Designing a nanobody against a DUF5004 domain-containing protein

The target is a DUF5004 domain-containing protein from a Saprospiraceae bacterium.

Target sequence: MLLSCEDDISIPDGALQEQIVDLQGSWKVQQVILNGQDVTPLFDFGDIKLTLQMDQGPSDFQIETGDAPFPILTSGTWKYDDPVYPQSISFLSAQNERSVLLAEAPISGNTTFKISFSLGCEDNTYTYIFEKE

Starting nanobody, numbered sequentially rather than by an antibody scheme: QVQLVETGGGSVQAGDSLTLSCAASERLSSNYEYGWYRQVPGKEREPVAALLLFGFLTNYADSVEGRFTISRDNAKNTMYLRMSSLKPEDTAVYYCAAESMAFFGGDEDYWGQGTQVTVSS

Predicted starting complex, target first:
Amino acid sequence: MLLSCEDDISIPDGALQEQIVDLQGSWKVQQVILNGQDVTPLFDFGDIKLTLQMDQGPSDFQIETGDAPFPILTSGTWKYDDPVYPQSISFLSAQNERSVLLAEAPISGNTTFKISFSLGCEDNTYTYIFEKE
Amino acid sequence: QVQLVETGGGSVQAGDSLTLSCAASERLSSNYEYGWYRQVPGKEREPVAALLLFGFLTNYADSVEGRFTISRDNAKNTMYLRMSSLKPEDTAVYYCAAESMAFFGGDEDYWGQGTQVTVSS
């Protein structure tokens, strides 16, 4: 019974026009692809847990990796390149900042997101696929 | 700090085989990937071969696939590039590298000084 009370004339101040993508949560690696090959069975990649916090926007992150390979080894803060239409996120620790590509456009409420990056040169591309716990 | 030392370069004739070695002064973690690169004067350094995910996967440039083999002896912290069926276009300075996957927290890359390989027709 939601159809009868839309305030079709009043427009709230800005809140309904653009919204920050909400990736808050604890995320565990479900799958890792390297150069198009699924390498998930090679390590306990499920030991990788990325916790993203939001406080009126991106704030802190925590990272646990166990013995599985991952490019972010220390906790810090994070941010979007564009909080409404992000194509990348950046991780910041001390004075270092590094960005990874969001391999799919994230949507608030999604149970997965994917990051991609390359090592050395562009011929070794990793994709880590996270699932919300 | 880690030092990488290349050996095994030299002059050979087309069709010959040559094996390059890259010894690391200490063991590196699984967050490092090992590779061979080569550079011809006037061109950018290009990847030749890589050991990915601590040696579980190998990757080769198209120009060397089927002719070159990268491998590692973990007990000796030594990486190898076995080059067979060498061609004059394989002439270059060859570099070994250990490149950190990590963006922070232990993210230093290591490079050897390079070893010349010259292939005469």

All structures and outcomes here come from computed predictions of the binding interface, not from measurements.

What S30G, F56H and E99I produce is far tighter predicted binding. The binder's His56, in CDR2, rests against target Leu42 as phenylalanine did. In CDR1, Gly30 gives up faint contacts with target Asp67 and Pro69, while in CDR3, Ile99 now grazes target Gly120. Binder Leu53 also gains target Pro69. These small shifts do not explain so large a gain, and no single edit can be credited. This variant becomes the reference, the design on which further edits are made.

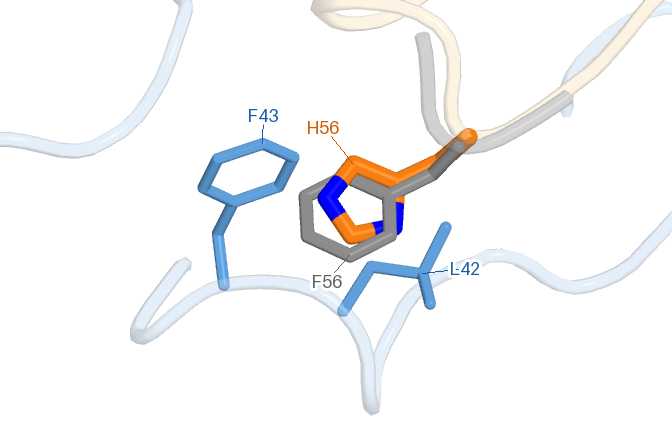
F56H is shown with the old side chain in gray, the new one in orange, and target Leu42 and Phe43 in blue. Throughout, dashed lines are the polar contacts of just the one model drawn; a bond that most other predictions lack is treated as absent in the text.

Binding is next evaluated for E33L, L52D and H56E, which together are predicted neither to help nor to hurt. Binder Leu33 keeps target Leu119 but cannot make glutamate's hydrogen bonds to Asn124 and Tyr126. Binder Asp52 only skims target Leu34 and Asn124, while Glu56 stays on target Leu42. The pose shifts and binder Leu53 gains a backbone hydrogen bond to target Tyr126, perhaps compensating. The reference stays.

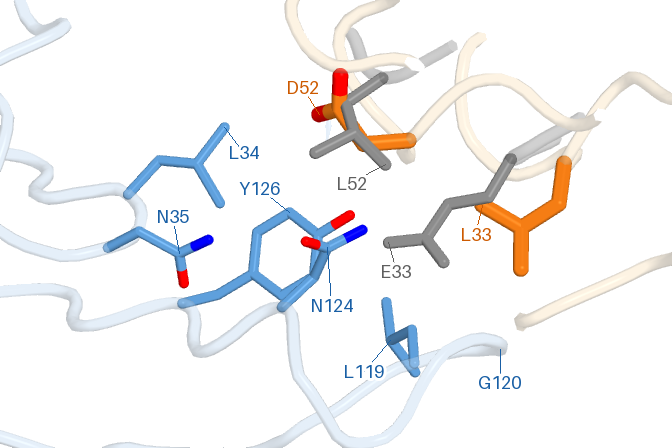
E33L and L52D are shown with target Leu34, Leu119, Asn124 and Tyr126.

If I had to sum up the prediction for I99Q, F103Y and F104N in a word, it would be worse. In the reference, binder Phe103 lies against target Pro71, Ile72, Arg98, Val100 and Phe117, and binder Phe104 covers target Ile72, Phe91 to Ser93 and Asn96 to Arg98. Neither replacement holds a lasting contact, which probably outweighs the new hydrogen bond from binder Gln99 to the backbone of target Gly120.

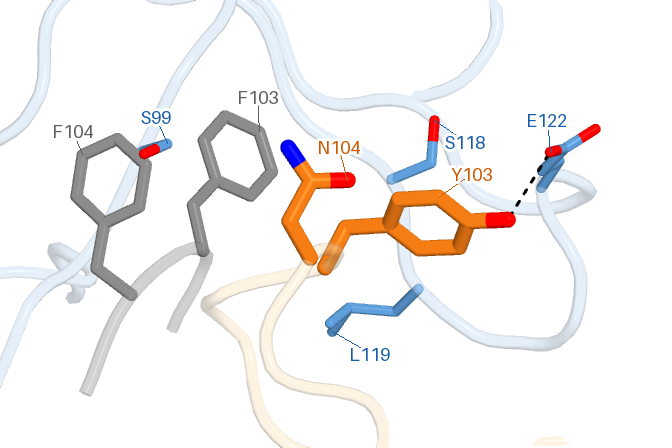
F103Y and F104N are shown near target Ser99, Ser118 and Leu119, with the old binder laid onto the new pose.

What L52R, M101I and F104M produce is weaker predicted binding. Binder Met101 had nestled among target Pro69, Phe70, Pro71, Phe117, Leu119, Tyr126 and Tyr128, a largely nonpolar pocket where the shorter, branched isoleucine reaches only Leu119. In a shifted pose, binder Arg52 loses its contacts, although Met104 keeps most of phenylalanine's. The vacated pocket is a plausible cause.

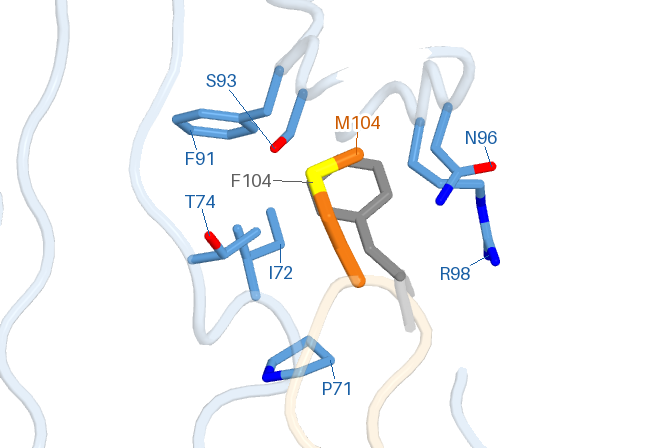
F104M is shown with target Ile72, Thr74, Phe91 and Arg98.

Evaluated together, F54I, N59L and F103Y hurt predicted binding. Binder Ile54 still meets target Phe43, but Leu59 lacks the amide that hydrogen-bonded to target Asn124. Binder Tyr103 keeps a backbone hydrogen bond to target Pro71, yet otherwise leans only on Arg98. Either loss could contribute.

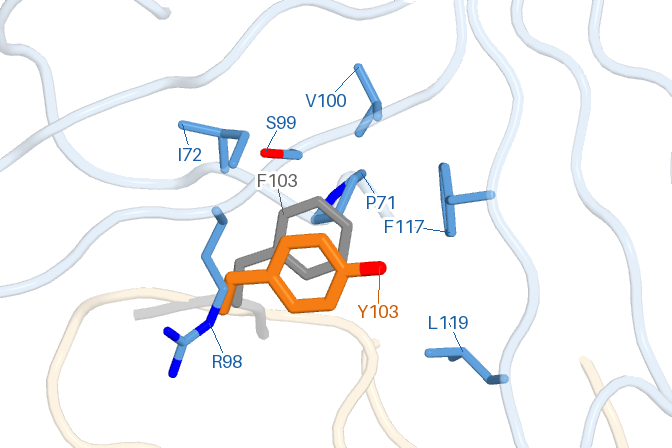
F103Y is shown with target Pro71, Arg98 and Phe117.

In a word, the prediction for E33L, A102F, F103L and F104D is worse. Binder Phe102 settles against target Leu73, but the hydrogen bonds from position 33 vanish, Leu103 retains only target Arg98, and Asp104 merely brushes target Asn96. A small, charged side chain seems a poor substitute for a broad ring.

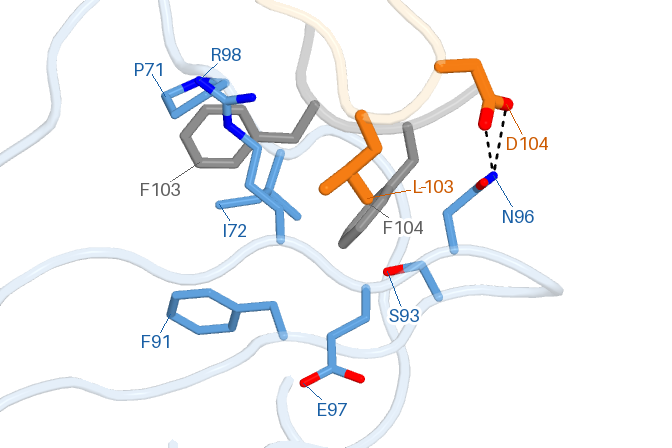
F104D and F103L are shown with target Ile72, Phe91, Asn96 and Arg98.

What F103K alone produces is essentially unaltered predicted binding. This is surprising, since the binder loses the ring's packing and the backbone hydrogen bond to target Pro71, and places a positive charge near target Arg98. New contacts, including a hydrogen bond from binder Tyr37 to the backbone of target Gly120, may compensate. A residue with many contacts can evidently be replaceable. The reference is unchanged.

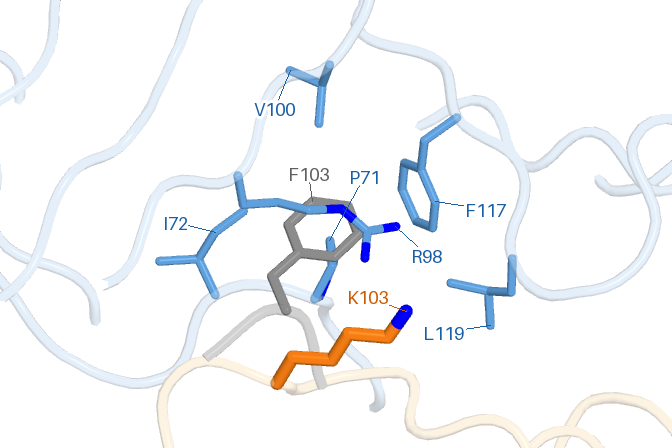
F103K is shown with target Pro71, Arg98 and Phe117.

Binding is then evaluated for L57I, which is predicted to help. Binder Ile57 keeps leucine's contacts with target Leu34 and Val39 and adds Leu42, so its different branching seems to fit this hydrophobic patch. The edit is carried into the new reference.

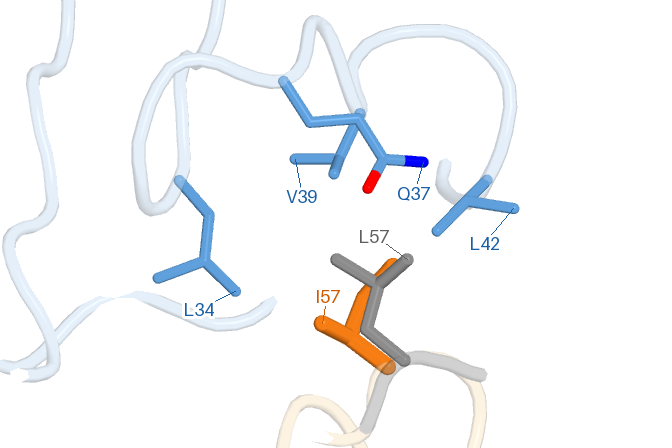
L57I is shown with target Leu34, Val39 and Leu42.

Summed up briefly, the prediction for L53P, I57A, M101F and F103I is far worse. Binder Pro53 keeps target Tyr126 but loses Leu34, Val39 and Pro69, and binder Ala57 no longer reaches its patch. In CDR3, Phe101 keeps most of the pocket, while Ile103 sheds most of the former ring's packing. Stripping hydrophobic contact from CDR2 is a likely contributor.

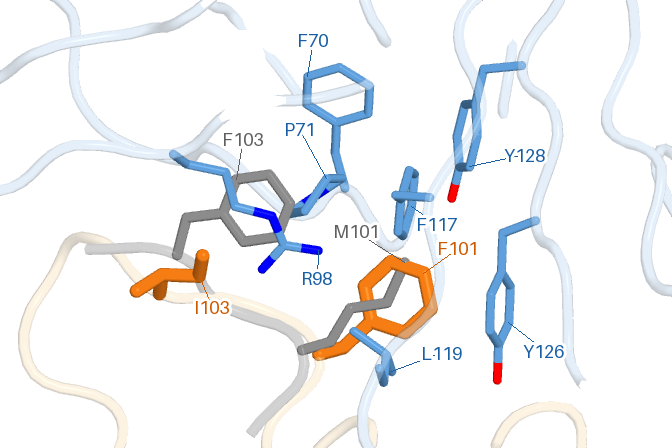
M101F and F103I are shown with target Pro71, Arg98, Phe117 and Tyr126.

What E33S, F54L, I57L and F103K produce is tighter predicted binding. Each edited position actually loses contacts: Ser33 with target Tyr126, Leu54 with target Pro69, Leu57 with target Leu42, and Lys103 with all its steady partners. However, binder Asn31 gains a hydrogen bond to the backbone of target Phe70, and binder Ala102 sits more firmly on target Pro71 and Leu73, so the loops may be better seated. This becomes the reference, with leucine restored at 57.

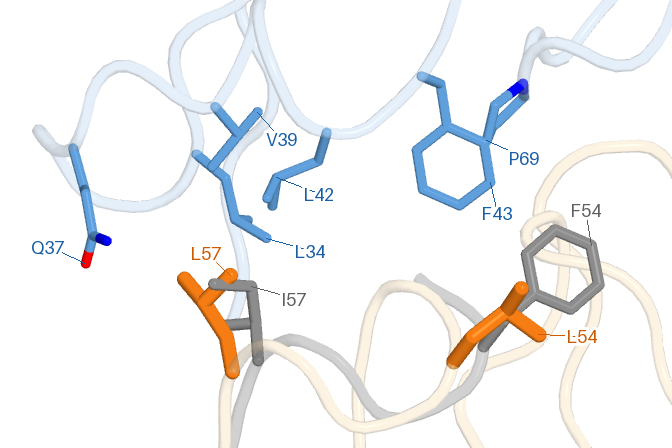
I57L and F54L are shown with target Leu34, Val39, Leu42 and Phe43.

On evaluation, L52F, L57K, S100I and A102V badly hurt predicted binding. No reliable pose emerges, so the new contacts are unknown. In the reference, binder Leu52 and Leu57 both rest on target Leu34, where extra bulk or a charge may be hard to accommodate.

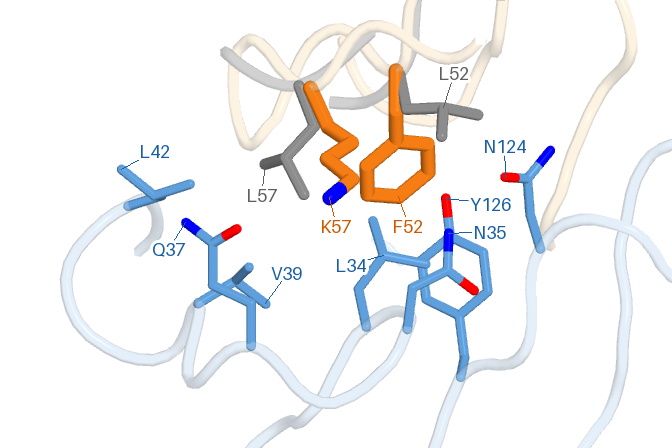
L57K and L52F are laid onto the reference pose beside target Leu34, Val39 and Asn124.

My word for the predicted effect of G30S, L57I, I99K and F104G is worse. Binder Ser30 gains a hydrogen bond to the backbone of target Asp67, and contacts at 57 and 99 change little. Binder Gly104, having no side chain, leaves the ring's whole patch except for a trace of contact with target Asn96, and binder Leu53 loses target Pro69 and Tyr126. The lost packing probably dominates.

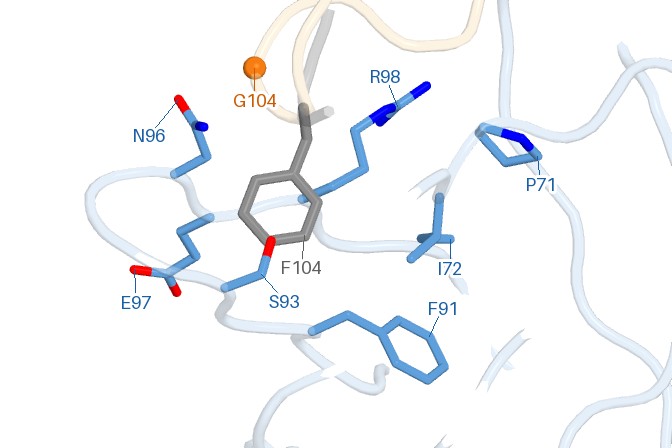
F104G is shown with target Ile72, Phe91, Asn96 and Arg98.

What M101F, F104P and G105S produce is far weaker predicted binding. Binder Phe101 occupies methionine's pocket but loses a backbone hydrogen bond to target Arg98. Binder Pro104 holds only target Asn96, and Ser105 makes no stable contact. Replacing a flexible glycine and adding a rigid proline may also distort CDR3.

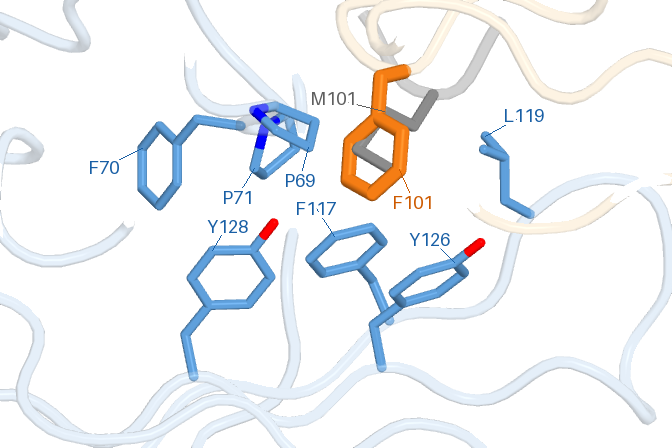
M101F is shown with target Pro69, Phe117, Leu119 and Tyr126.

Binding is evaluated for N31L, L52R, F104Q and G105R, which are predicted to hurt it greatly. The nanobody adopts a different pose. Its Leu31 trades the hydrogen bond to target Phe70 for packing around Pro71 and Phe117, and both new arginines make only glancing contact. Binder Gln104 meets just target Arg98 and Ser99. The new contacts apparently cannot replace the old ones.

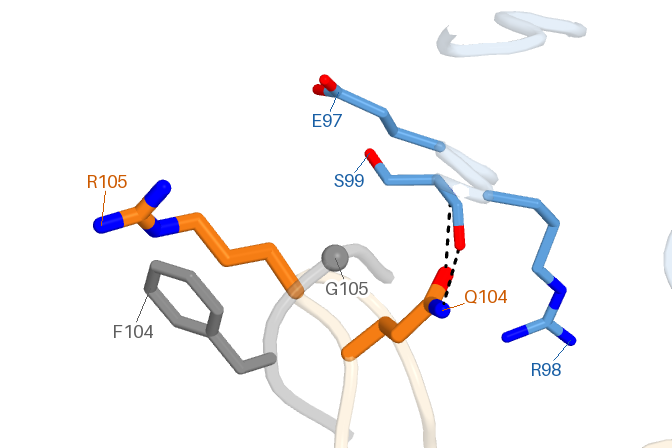
F104Q and G105R are shown near target Glu97, Arg98 and Ser99, with the old binder laid onto the new pose.

If I had to sum up L54W, L57K, N59F and M101A, the prediction would be far worse. The binder cannot be placed with confidence, so any explanation rests on the reference. There, Ala101 would leave the pocket largely empty, Lys57 would bring charge to a hydrophobic patch, and Phe59 could not hydrogen-bond to target Asn124.

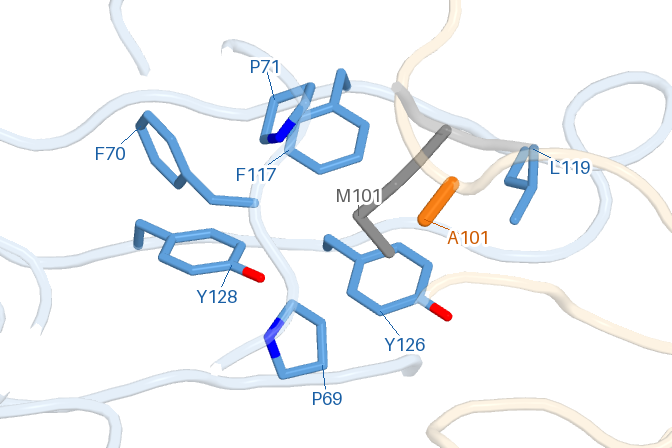
M101A is laid onto the reference pose among target Pro69, Phe117, Leu119 and Tyr126.

What N31D, I99T and F104Y produce is much weaker predicted binding. Binder Asp31 loses the hydrogen bond to target Phe70, Thr99 remains peripheral, and Tyr104 only grazes target Arg98 and Ser99. Even an added hydroxyl may be unwelcome at 104, though its effect cannot be separated from those of the other edits.

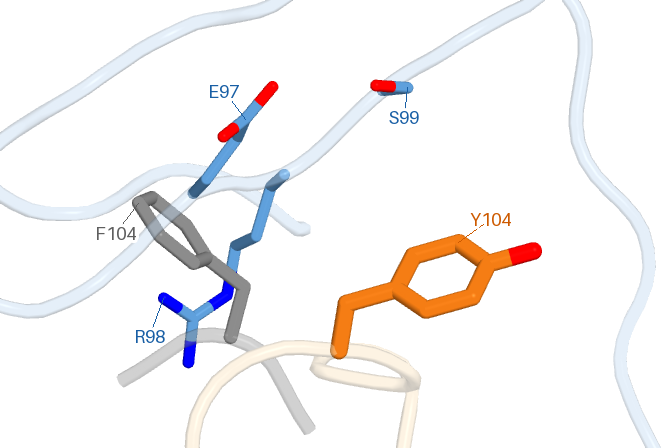
F104Y is shown near target Glu97, Arg98 and Ser99, with the old binder laid onto the new pose.

The best design overall is the tenth variant, which differs from the start by S30G, E33S, F54L, F56H, E99I and F103K. It is predicted to bind far better than the starting nanobody, with a confidently modelled interface.

Final sequence: QVQLVETGGGSVQAGDSLTLSCAASERLSGNYSYGWYRQVPGKEREPVAALLLLGHLTNYADSVEGRFTISRDNAKNTMYLRMSSLKPEDTAVYYCAAISMAKFGGDEDYWGQGTQVTVSS

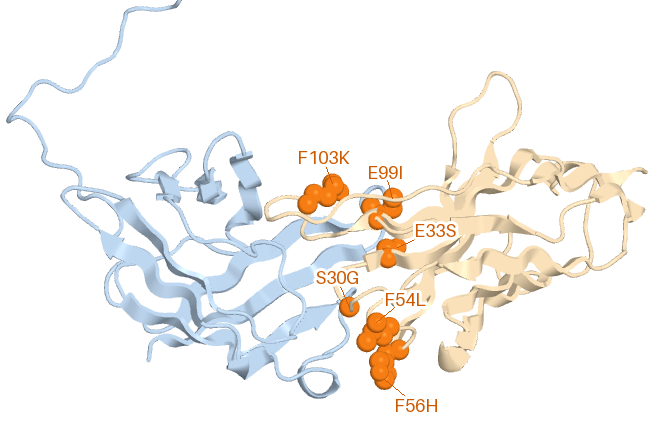
The whole final complex is shown with the target in pale blue, the binder in pale orange, and side chains that differ from the start as orange spheres.

Against this target, the predictions favor two hydrophobic anchors in the binder's CDR3: a flexible Met101 in the pocket formed by target Pro69 to Pro71, Phe117, Leu119 and Tyr126, and an aromatic Phe104 across target Ile72, Phe91 and Arg98. Every variant that replaces either fares worse, although always alongside other edits. Between them, a small Ala102 fits, and position 103 tolerates lysine.

In CDR2, the predictions favor aliphatic side chains at 52, 53, 54 and 57 over target Leu34, Val39 and Phe43, with leucine or isoleucine at 57 and His56 against target Leu42. They also favor keeping binder Asn31 and Asn59 for hydrogen bonds to target Phe70 and Asn124, whereas binder Glu33 is dispensable. The changes to avoid, as far as combined edits can show, are replacing either anchor, putting arginine at 52 or lysine at 57, and cutting back CDR2's hydrophobic surface at 53 and 57.